Our target is Late endosomal/lysosomal adaptor and MAPK and MTOR activator 4, from Anaeramoeba flamelloides.

Target sequence: MTDWLNESVVKHQSGYLILDKESGKIERASGELEKNKEEIASILYKMTQEVNGFISSLSEDFKRIEVNVGKKTFLIATNSEKIIVIQKK

Starting antibody Fv, with heavy (HC) and light (LC) chains each numbered sequentially: VH: EVQLVESGGGLVQPGGSLRLSCAASGFTISNYRIHWVRQAPGKGLEWVASIDTSYGTISYADSVKGRFTISADTSKNTAYLQMNSLRAEDTAVYYCARELSLTVIGKRGTYPINYFYWGQGTLVTVSS VL: DIQMTQSPSSLSASVGDRVTITCRASQSIGNYLAWYQQKPGKAPKLLIYSASSLASGVPSRFSGSRSGTDFTLTISSLQPEDFATYYCQQYYSYPWTFGQGTKVEIK

Here is the predicted structure of the unmutated complex.
Amino acid sequence: MTDWLNESVVKHQSGYLILDKESGKIERASGELEKNKEEIASILYKMTQEVNGFISSLSEDFKRIEVNVGKKTFLIATNSEKIIVIQKK
Amino acid sequence: EVQLVESGGGLVQPGGSLRLSCAASGFTISNYRIHWVRQAPGKGLEWVASIDTSYGTISYADSVKGRFTISADTSKNTAYLQMNSLRAEDTAVYYCARELSLTVIGKRGTYPINYFYWGQGTLVTVSS
Amino acid sequence: DIQMTQSPSSLSASVGDRVTITCRASQSIGNYLAWYQQKPGKAPKLLIYSASSLASGVPSRFSGSRSGTDFTLTISSLQPEDFATYYCQQYYSYPWTFGQGTKVEIK
Repeated sequence: MTDWLNESVVKHQSGYLILDKESGKIERASGELEKNKEEIASILYKMTQEVNGFISSLSEDFKRIEVNVGKKTFLIATNSEKIIVIQKK
Repeated sequence: EVQLVESGGGLVQPGGSLRLSCAASGFTISNYRIHWVRQAPGKGLEWVASIDTSYGTISYADSVKGRFTISADTSKNTAYLQMNSLRAEDTAVYYCARELSLTVIGKRGTYPINYFYWGQGTLVTVSS
Repeated sequence: DIQMTQSPSSLSASVGDRVTITCRASQSIGNYLAWYQQKPGKAPKLLIYSASSLASGVPSRFSGSRSGTDFTLTISSLQPEDFATYYCQQYYSYPWTFGQGTKVEIK
């Protein structure tokens, strides 16, 4: 999990969210992502499942997902146990 | 289940006004861009307006600028299109659409993905 | 504004035929192009996004390709349910613009 999180990404973030991959429940929230965390977690859990299907259909091995909402950028990665969301500055 | 339900269409005289509603369920509009796209009878698709509800960023097509106003009420999970000074050429089915843009970064490349979900439409007829 | 020039405006083809619809952007839009299918009385249905990626649930007989600013939708073996109007759309920048549409008639 931590191999895709380089120190530059961590230092240039304004919030993060850690979800349990199996249940989608919030394990940790920090920064700007503490606002509306339940709503954002629910959306990103669903979206991650859909993207995994898309990636499997391409026989691709994905590193991360970048989601742009207006001017905000979110980075999303998963491992076998967790979904990690980082809001970039 | 994701749904967008447009309502508020009807028959109106030239110069009149209507407000269209786009009620969302299964998602929260504040995390998405919402668009209005219209289609005149027997014609193609024309983008009308967009709102990014997070920043309040709004864009309009030149054909409607100054006459139409897009807005959102996040407490009602609903987007709106206020249409004033209606003209015959505004006659169309009006669709609202949800856009989510994302990019998947994989070993072999970068894959931009846009998810567009459309409502069923509501008919506006502007006629004397 | 980015203009999308779609051709042909209509075509007639038999079941089993290979059908090709083209769309040209007036400037570079990268892969920010979608193809839609629309049947009478229905909202547009997404077929292809990112110029060549097949949307979920869309039959594999549909494919998209790009060469510069030229984009192609191909139906490899036309089926009766493919009777519809097809639109390209650029989503690179506002205003979003659509091709004029291609009506595909089976016969």

Every structure and binding effect you will meet here is computed, and none is measured.

## Candidate 1: HC 52 and 104

We begin with HC D52I and HC V104N. HC Asp52, in CDR-H2, hydrogen-bonds to the backbone of target Gly70. HC Val104, in CDR-H3, rests against target Val51, Ile55 and Phe62.

The binder with these swaps is predicted to be a weaker hit than the starting design, which remains our template. No reliable pose emerges. Isoleucine's side chain cannot hydrogen-bond, and asparagine brings a polar amide to an oily patch, so either could be responsible.

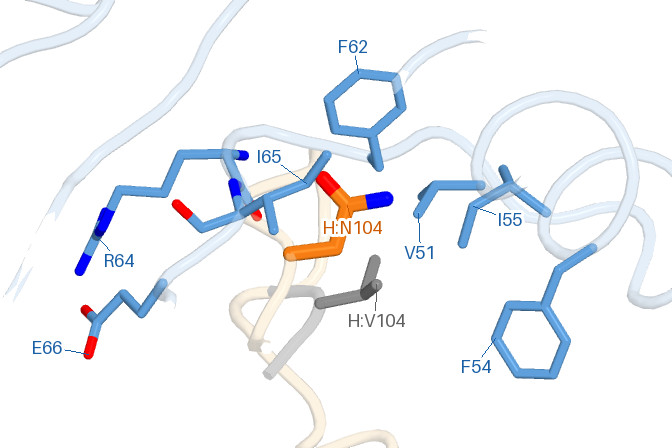
HC V104N laid onto the earlier pose near target Val51, Ile55 and Phe62, with the old side chain gray, the new one orange and target residues blue. Throughout, dashed lines are the polar contacts of just the one model drawn; the text counts only contacts that most of the models share.

## Candidate 2: HC 32 and 102

Next come HC Y32R and HC L102D. HC Tyr32, in CDR-H1, leans on target Ile43, while HC Leu102, in CDR-H3, nestles among target Met47, Val51, Ile65 and Val67.

Predicted affinity after these swaps is reduced, and we keep the template. The complex cannot be placed with confidence. Both swaps put a charge against hydrophobic surface, where shedding water is probably costly.

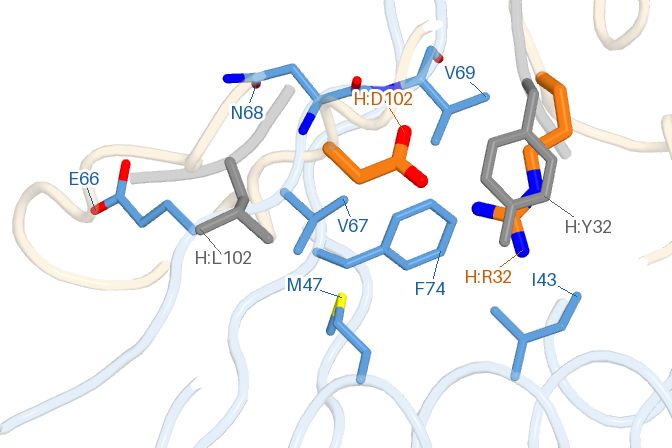
HC L102D and HC Y32R laid onto the earlier pose, with target Ile43, Met47 and Val67.

## Candidate 3: HC 104 and 113

Now consider HC V104I and HC I113L, both in CDR-H3. HC Val104 touches target Val51, Ile55 and Phe62, and HC Ile113 touches target Phe54.

This mutant is expected to bind far more avidly than the template, and it takes over that role. HC Ile104 meets target Ile55, Leu58, Lys63 and Ile65, while HC Leu113 reaches target Val51 as well as Phe54. Some backbone bonds to target Asp61 and Lys63 disappear. A closer hydrophobic fit plausibly outweighs that loss, though we cannot divide the credit between the swaps.

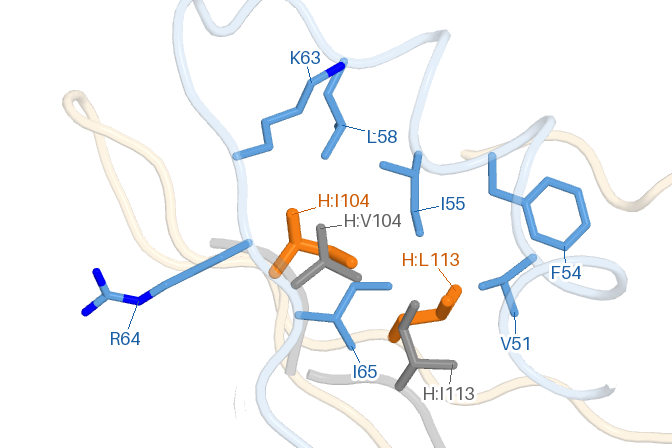
HC V104I and HC I113L with target Val51, Phe54, Ile55, Leu58 and Ile65.

## Candidate 4: HC 31 and 106

Here we try HC N31D and HC G106S. HC Asn31, in CDR-H1, lies against target Ile43 and Val69. HC Gly106, in CDR-H3, only grazes target Glu60 and Phe62.

With these swaps, predicted affinity rises, and both enter the template. HC Asp31 keeps target Val69 and makes a backbone bond with target Gly70, despite sitting near the like charge of target Glu39. HC Ser106 contacts target Leu58 and Asp61. HC Ile104 shifts toward target Val51 and Phe62, and HC Ile105 regains its backbone bond with target Lys63. Either loop may be better seated.

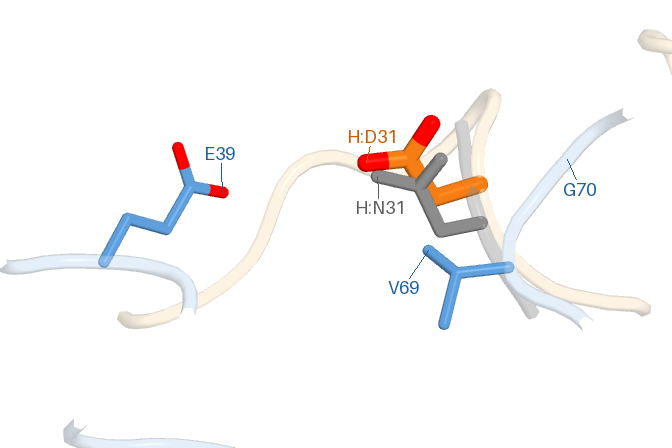
HC N31D with target Glu39, Val69 and Gly70, the old binder laid onto the new pose.

## Candidate 5: HC 106 and LC 49

This pair is HC S106G and LC Y49H. HC Ser106 touches target Leu58 and Asp61, and LC Tyr49, a framework residue, covers target Val51 and Phe54.

The resulting binder is a weaker predicted hit, so the template stands. The glycine makes only glancing contact, the histidine finds no steady partner, and HC Ile105 loses its hold on target Lys63. A more flexible loop could explain this, as could a smaller, more polar ring beside the hydrophobic helix face.

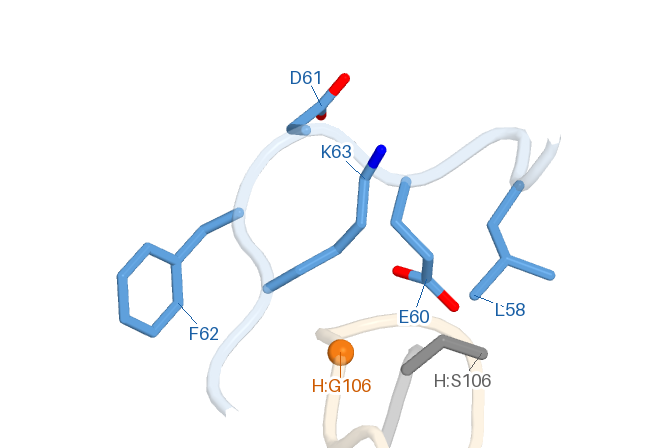
HC S106G with target Leu58, Glu60, Asp61 and Phe62.

## Candidate 6: HC 108 and 111

We stay in CDR-H3 for HC R108Y and HC Y111F. HC Arg108 forms a salt bridge with target Asp61, and HC Tyr111 lies on target Phe54 and Leu58.

Modelled affinity is sharply reduced, and neither swap is kept. There is no trustworthy pose to inspect. Removing the positive charge beside an acidic loop is a reasonable suspect, but the missing hydroxyl at HC 111 may matter too.

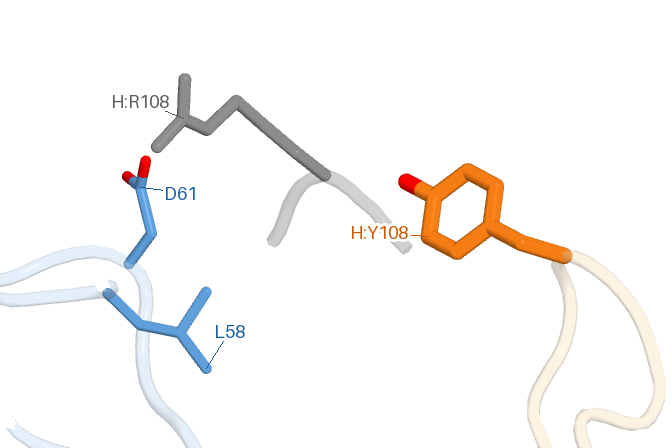
HC R108Y laid onto the earlier pose beside target Leu58 and Asp61.

## Candidate 7: HC 31

Take HC D31M by itself. HC Asp31 sits near target Glu39, touches target Val69 and shares a backbone bond with target Gly70.

The mutant is predicted to bind less avidly than the template, which we retain. Methionine contacts target Ile43 and Val69, but the Gly70 bond is gone. HC Ser54 also leaves target Gly70, and HC Leu102 leaves target Val67. New polar contacts with target Lys46 and Glu50 apparently do not compensate. I infer that seating at Gly70 matters more than relieving the charge repulsion.

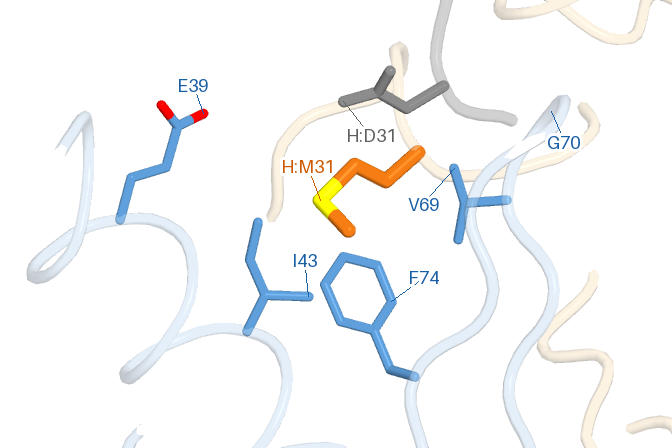
HC D31M with target Glu39, Ile43, Val69 and Gly70.

## Candidate 8: HC 31 and 107

Now we combine HC D31S with HC K107W. HC Asp31 engages target Val69 and Gly70, while HC Lys107, in CDR-H3, rests on target Asp61 and pairs with its backbone.

With these swaps, computed affinity falls, and the template is unchanged. The serine just brushes target Ile43 and Met47. The tryptophan preserves the Asp61 contacts and adds target Lys63, yet neighboring CDR-H3 residues lose target Val51, Leu58 and Glu66. The cost may lie in the missing Gly70 bond, or in exchanging a positive charge for a bulky ring.

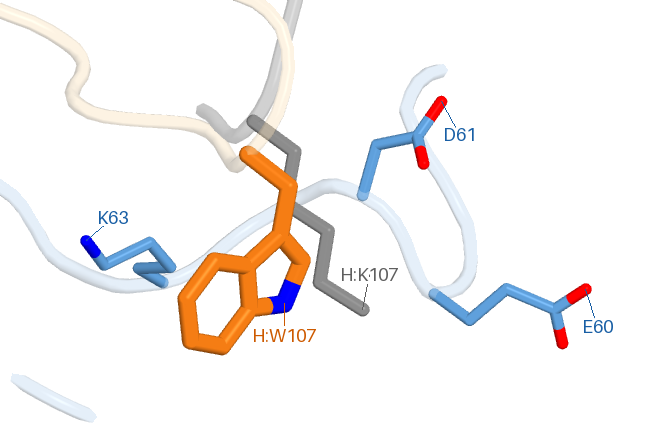
HC K107W with target Glu60, Asp61 and Lys63.

## Candidate 9: HC 115

Our next swap is HC Y115T, late in CDR-H3. HC Tyr115 makes only faint contact with target Val51.

The binder with this swap is predicted to be a much weaker hit, so the tyrosine stays. No dependable pose is found. Its faint target contact does not explain so large an effect. Perhaps the ring supports the long loop from within the antibody.

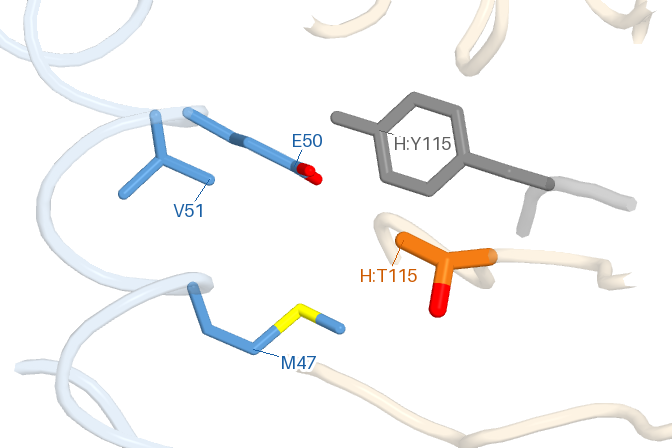
HC Y115T with target Met47, Glu50 and Val51.

## Candidate 10: HC 31 and 117

Consider HC D31F with HC Y117G. HC Asp31 has its contacts with target Val69 and Gly70, and HC Tyr117, at the end of CDR-H3, skims target Glu50.

Predicted affinity is greatly reduced, and we keep the template. Phenylalanine spreads across target Ile43, Leu44, Met47, Val67 and Val69, but the Gly70 bond vanishes, as does the hydrogen bond from HC Thr28 to target Glu39. The glycine has no lasting contact. The ring may displace CDR-H1, or the glycine may loosen the base of CDR-H3.

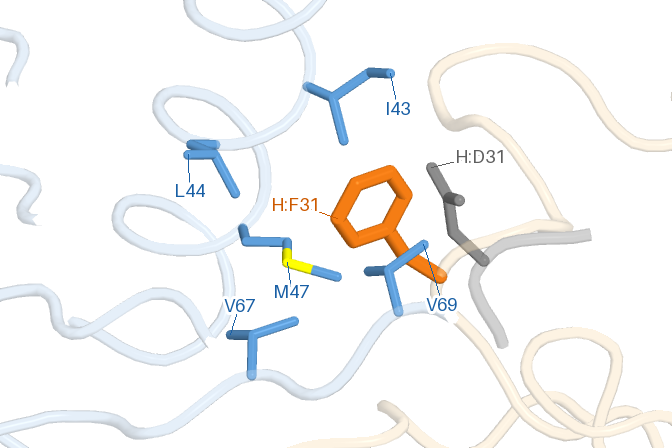
HC D31F with target Ile43, Leu44, Met47, Val67 and Val69, the old binder laid onto the new pose.

## Candidate 11: HC 54 and 108

Here the swaps are HC S54D and HC R108V. HC Ser54, in CDR-H2, touches target Gly70, and HC Arg108 pairs with the charge of target Asp61.

This mutant is expected to bind far less avidly, so it is set aside. The aspartate contacts target Lys71 without a salt bridge, the valine merely rests on target Glu60, and LC Ser53 leaves target Phe54. As in candidate 6, losing the arginine may be costly, though neither candidate tests that alone.

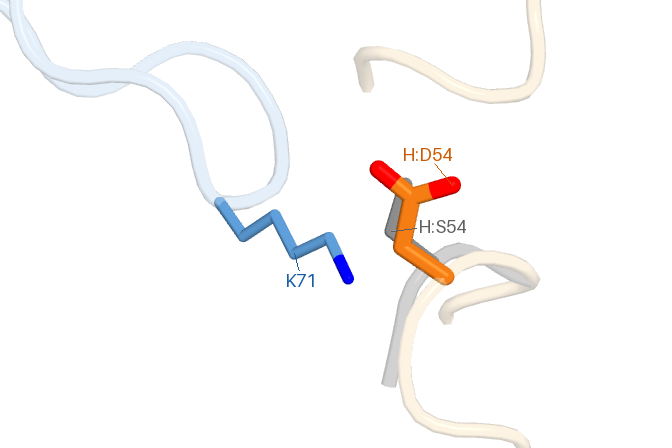
HC S54D beside target Lys71, the old binder laid onto the new pose.

## Candidate 12: HC 106 and 107

We turn to two neighbors, HC S106D and HC K107G. HC Ser106 touches target Leu58 and Asp61, and HC Lys107 pairs with the Asp61 backbone.

With these swaps, predicted affinity falls steeply, and the template holds. The pose is too uncertain to read. Adding an acid and removing a base probably suits the acidic target Glu60 and Asp61 poorly, and glycine may also slacken the loop.

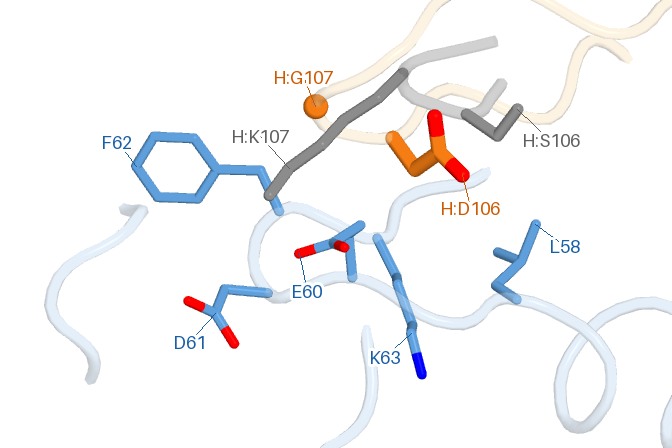
HC S106D and HC K107G with target Leu58, Glu60, Asp61 and Lys63.

## Candidate 13: HC 106

Now look at HC S106M alone. The serine sits against target Leu58 and Asp61.

The binder with methionine is a far weaker predicted hit, so serine stays. Methionine touches target Leu58, Glu60, Asp61 and Phe62. However, HC Ile104 loses target Val51, HC Arg108 no longer rests on target Asp61, and HC Asp31 loses its Gly70 bond. The longer side chain seems to gain local contact by pushing the wider interface out of place.

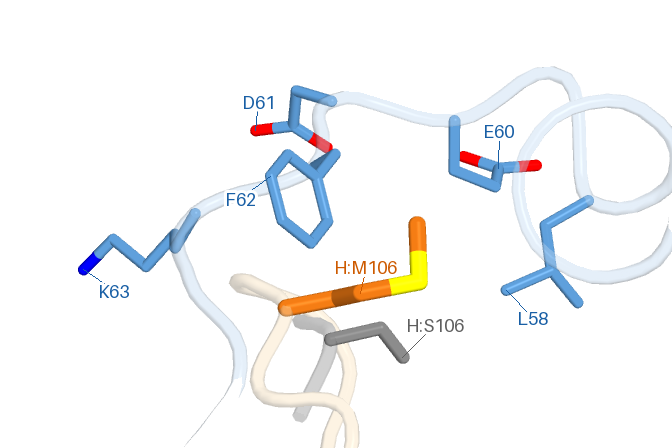
HC S106M with target Leu58, Glu60, Asp61 and Phe62.

## Candidate 14: LC 49

We cross to the light chain for LC Y49F. LC Tyr49 lies on target Val51 and Phe54.

Predicted affinity after this swap is improved, and it joins the template. Phenylalanine keeps both contacts, while LC Ser56 gains hydrogen bonds to the backbone of target Glu50 and Gly53. Removing the hydroxyl may let the light chain settle closer to the helix. A preference for a nonpolar ring would also fit the histidine in candidate 5.

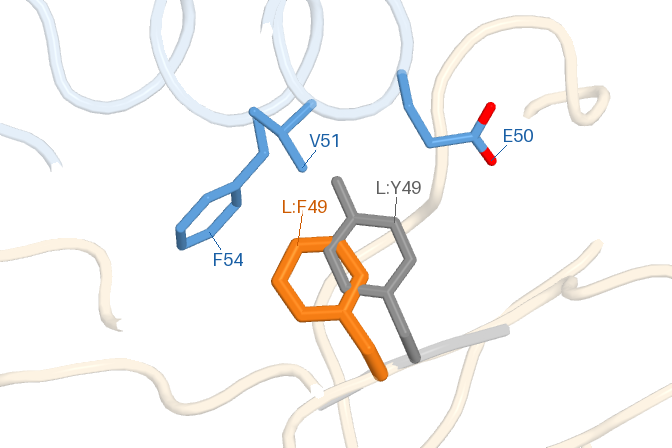
LC Y49F with target Glu50, Val51 and Phe54.

## Candidate 15: HC 106 and LC 49

This candidate pairs HC S106N with LC F49Y. In the current template, HC Ser106 touches target Leu58, and LC Phe49 covers target Val51 and Phe54.

The mutant is predicted to bind much less avidly, and neither swap is kept. Asparagine hardly engages the target. Tyrosine hydrogen-bonds to the backbone of target Val51 and Phe54, but LC Ser56 loses target Gly53 and HC Ile104 loses target Val51. Restoring tyrosine undoes the previous gain, and asparagine may add to the cost by unsettling CDR-H3.

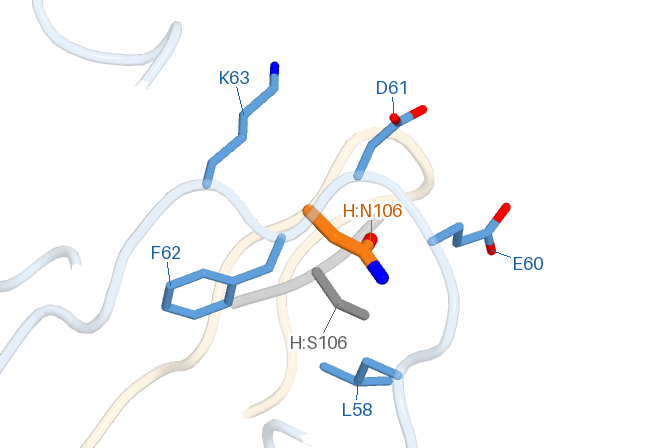
HC S106N with target Leu58, Asp61, Phe62 and Lys63.

## Candidate 16: HC 55 and 105

Here we have HC Y55S and HC I105L. HC Tyr55, in CDR-H2, leans on target Lys71. HC Ile105, in CDR-H3, makes backbone bonds with target Lys63 and Arg64, and lies against both and target Glu66.

With these swaps, modelled affinity drops a long way, and the template stays. The serine makes no stable contact. Leucine keeps target Arg64 and Glu66 but loses Lys63. Isoleucine's beta branch may better support this strand-like pairing, although the lost aromatic contact could matter just as much.

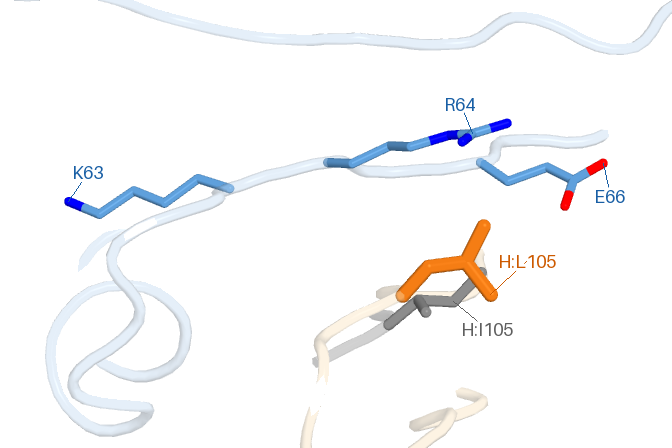
HC I105L with target Lys63, Arg64 and Glu66.

## What this target wants

The best design overall is candidate 14, carrying HC N31D, HC V104I, HC G106S, HC I113L and LC Y49F. It is predicted to bind far better than the start, with a confidently modelled interface.

Final sequence: VH: EVQLVESGGGLVQPGGSLRLSCAASGFTISDYRIHWVRQAPGKGLEWVASIDTSYGTISYADSVKGRFTISADTSKNTAYLQMNSLRAEDTAVYYCARELSLTIISKRGTYPLNYFYWGQGTLVTVSS VL: DIQMTQSPSSLSASVGDRVTITCRASQSIGNYLAWYQQKPGKAPKLLIFSASSLASGVPSRFSGSRSGTDFTLTISSLQPEDFATYYCQQYYSYPWTFGQGTKVEIK

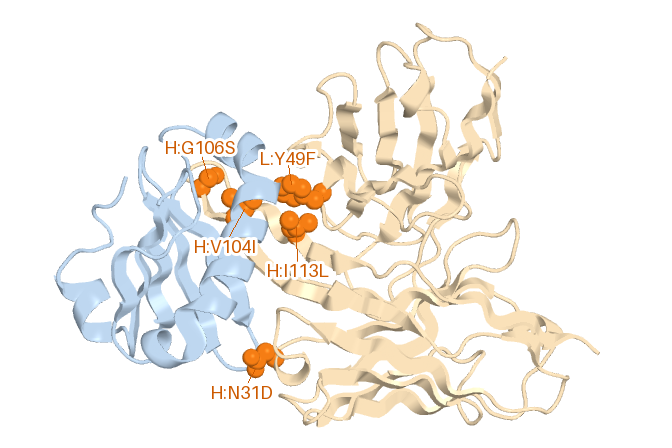
The whole final complex, with the target pale blue, the binder pale orange and side chains that differ from the start as orange spheres.

The predictions favor hydrophobic side chains over target Met47, Val51, Phe54, Leu58, Phe62, Ile65 and Val67. HC Leu100, Leu102, Ile104 and Tyr111 supply these, along with LC Phe49. HC Leu113 arrives with Ile104, though it shows no steady contact in the final model.

They also favor backbone pairing from HC Thr103, Ile105 and Lys107 to the target stretch from Asp61 to Glu66. A small serine suits HC 106, and positive side chains appear to suit HC 107 and 108, near target Asp61. On either flank, HC Asp31 holds the backbone of target Gly70, and LC Ser56 bonds to the backbone of the target helix.

The predictions discourage polar or charged groups on the hydrophobic patch, larger residues at HC 106, hydrophobic replacements at HC 31, and trimming HC Tyr115. Above all, they favor side chains that leave their neighbors well seated, even when a bigger one would touch more of the target.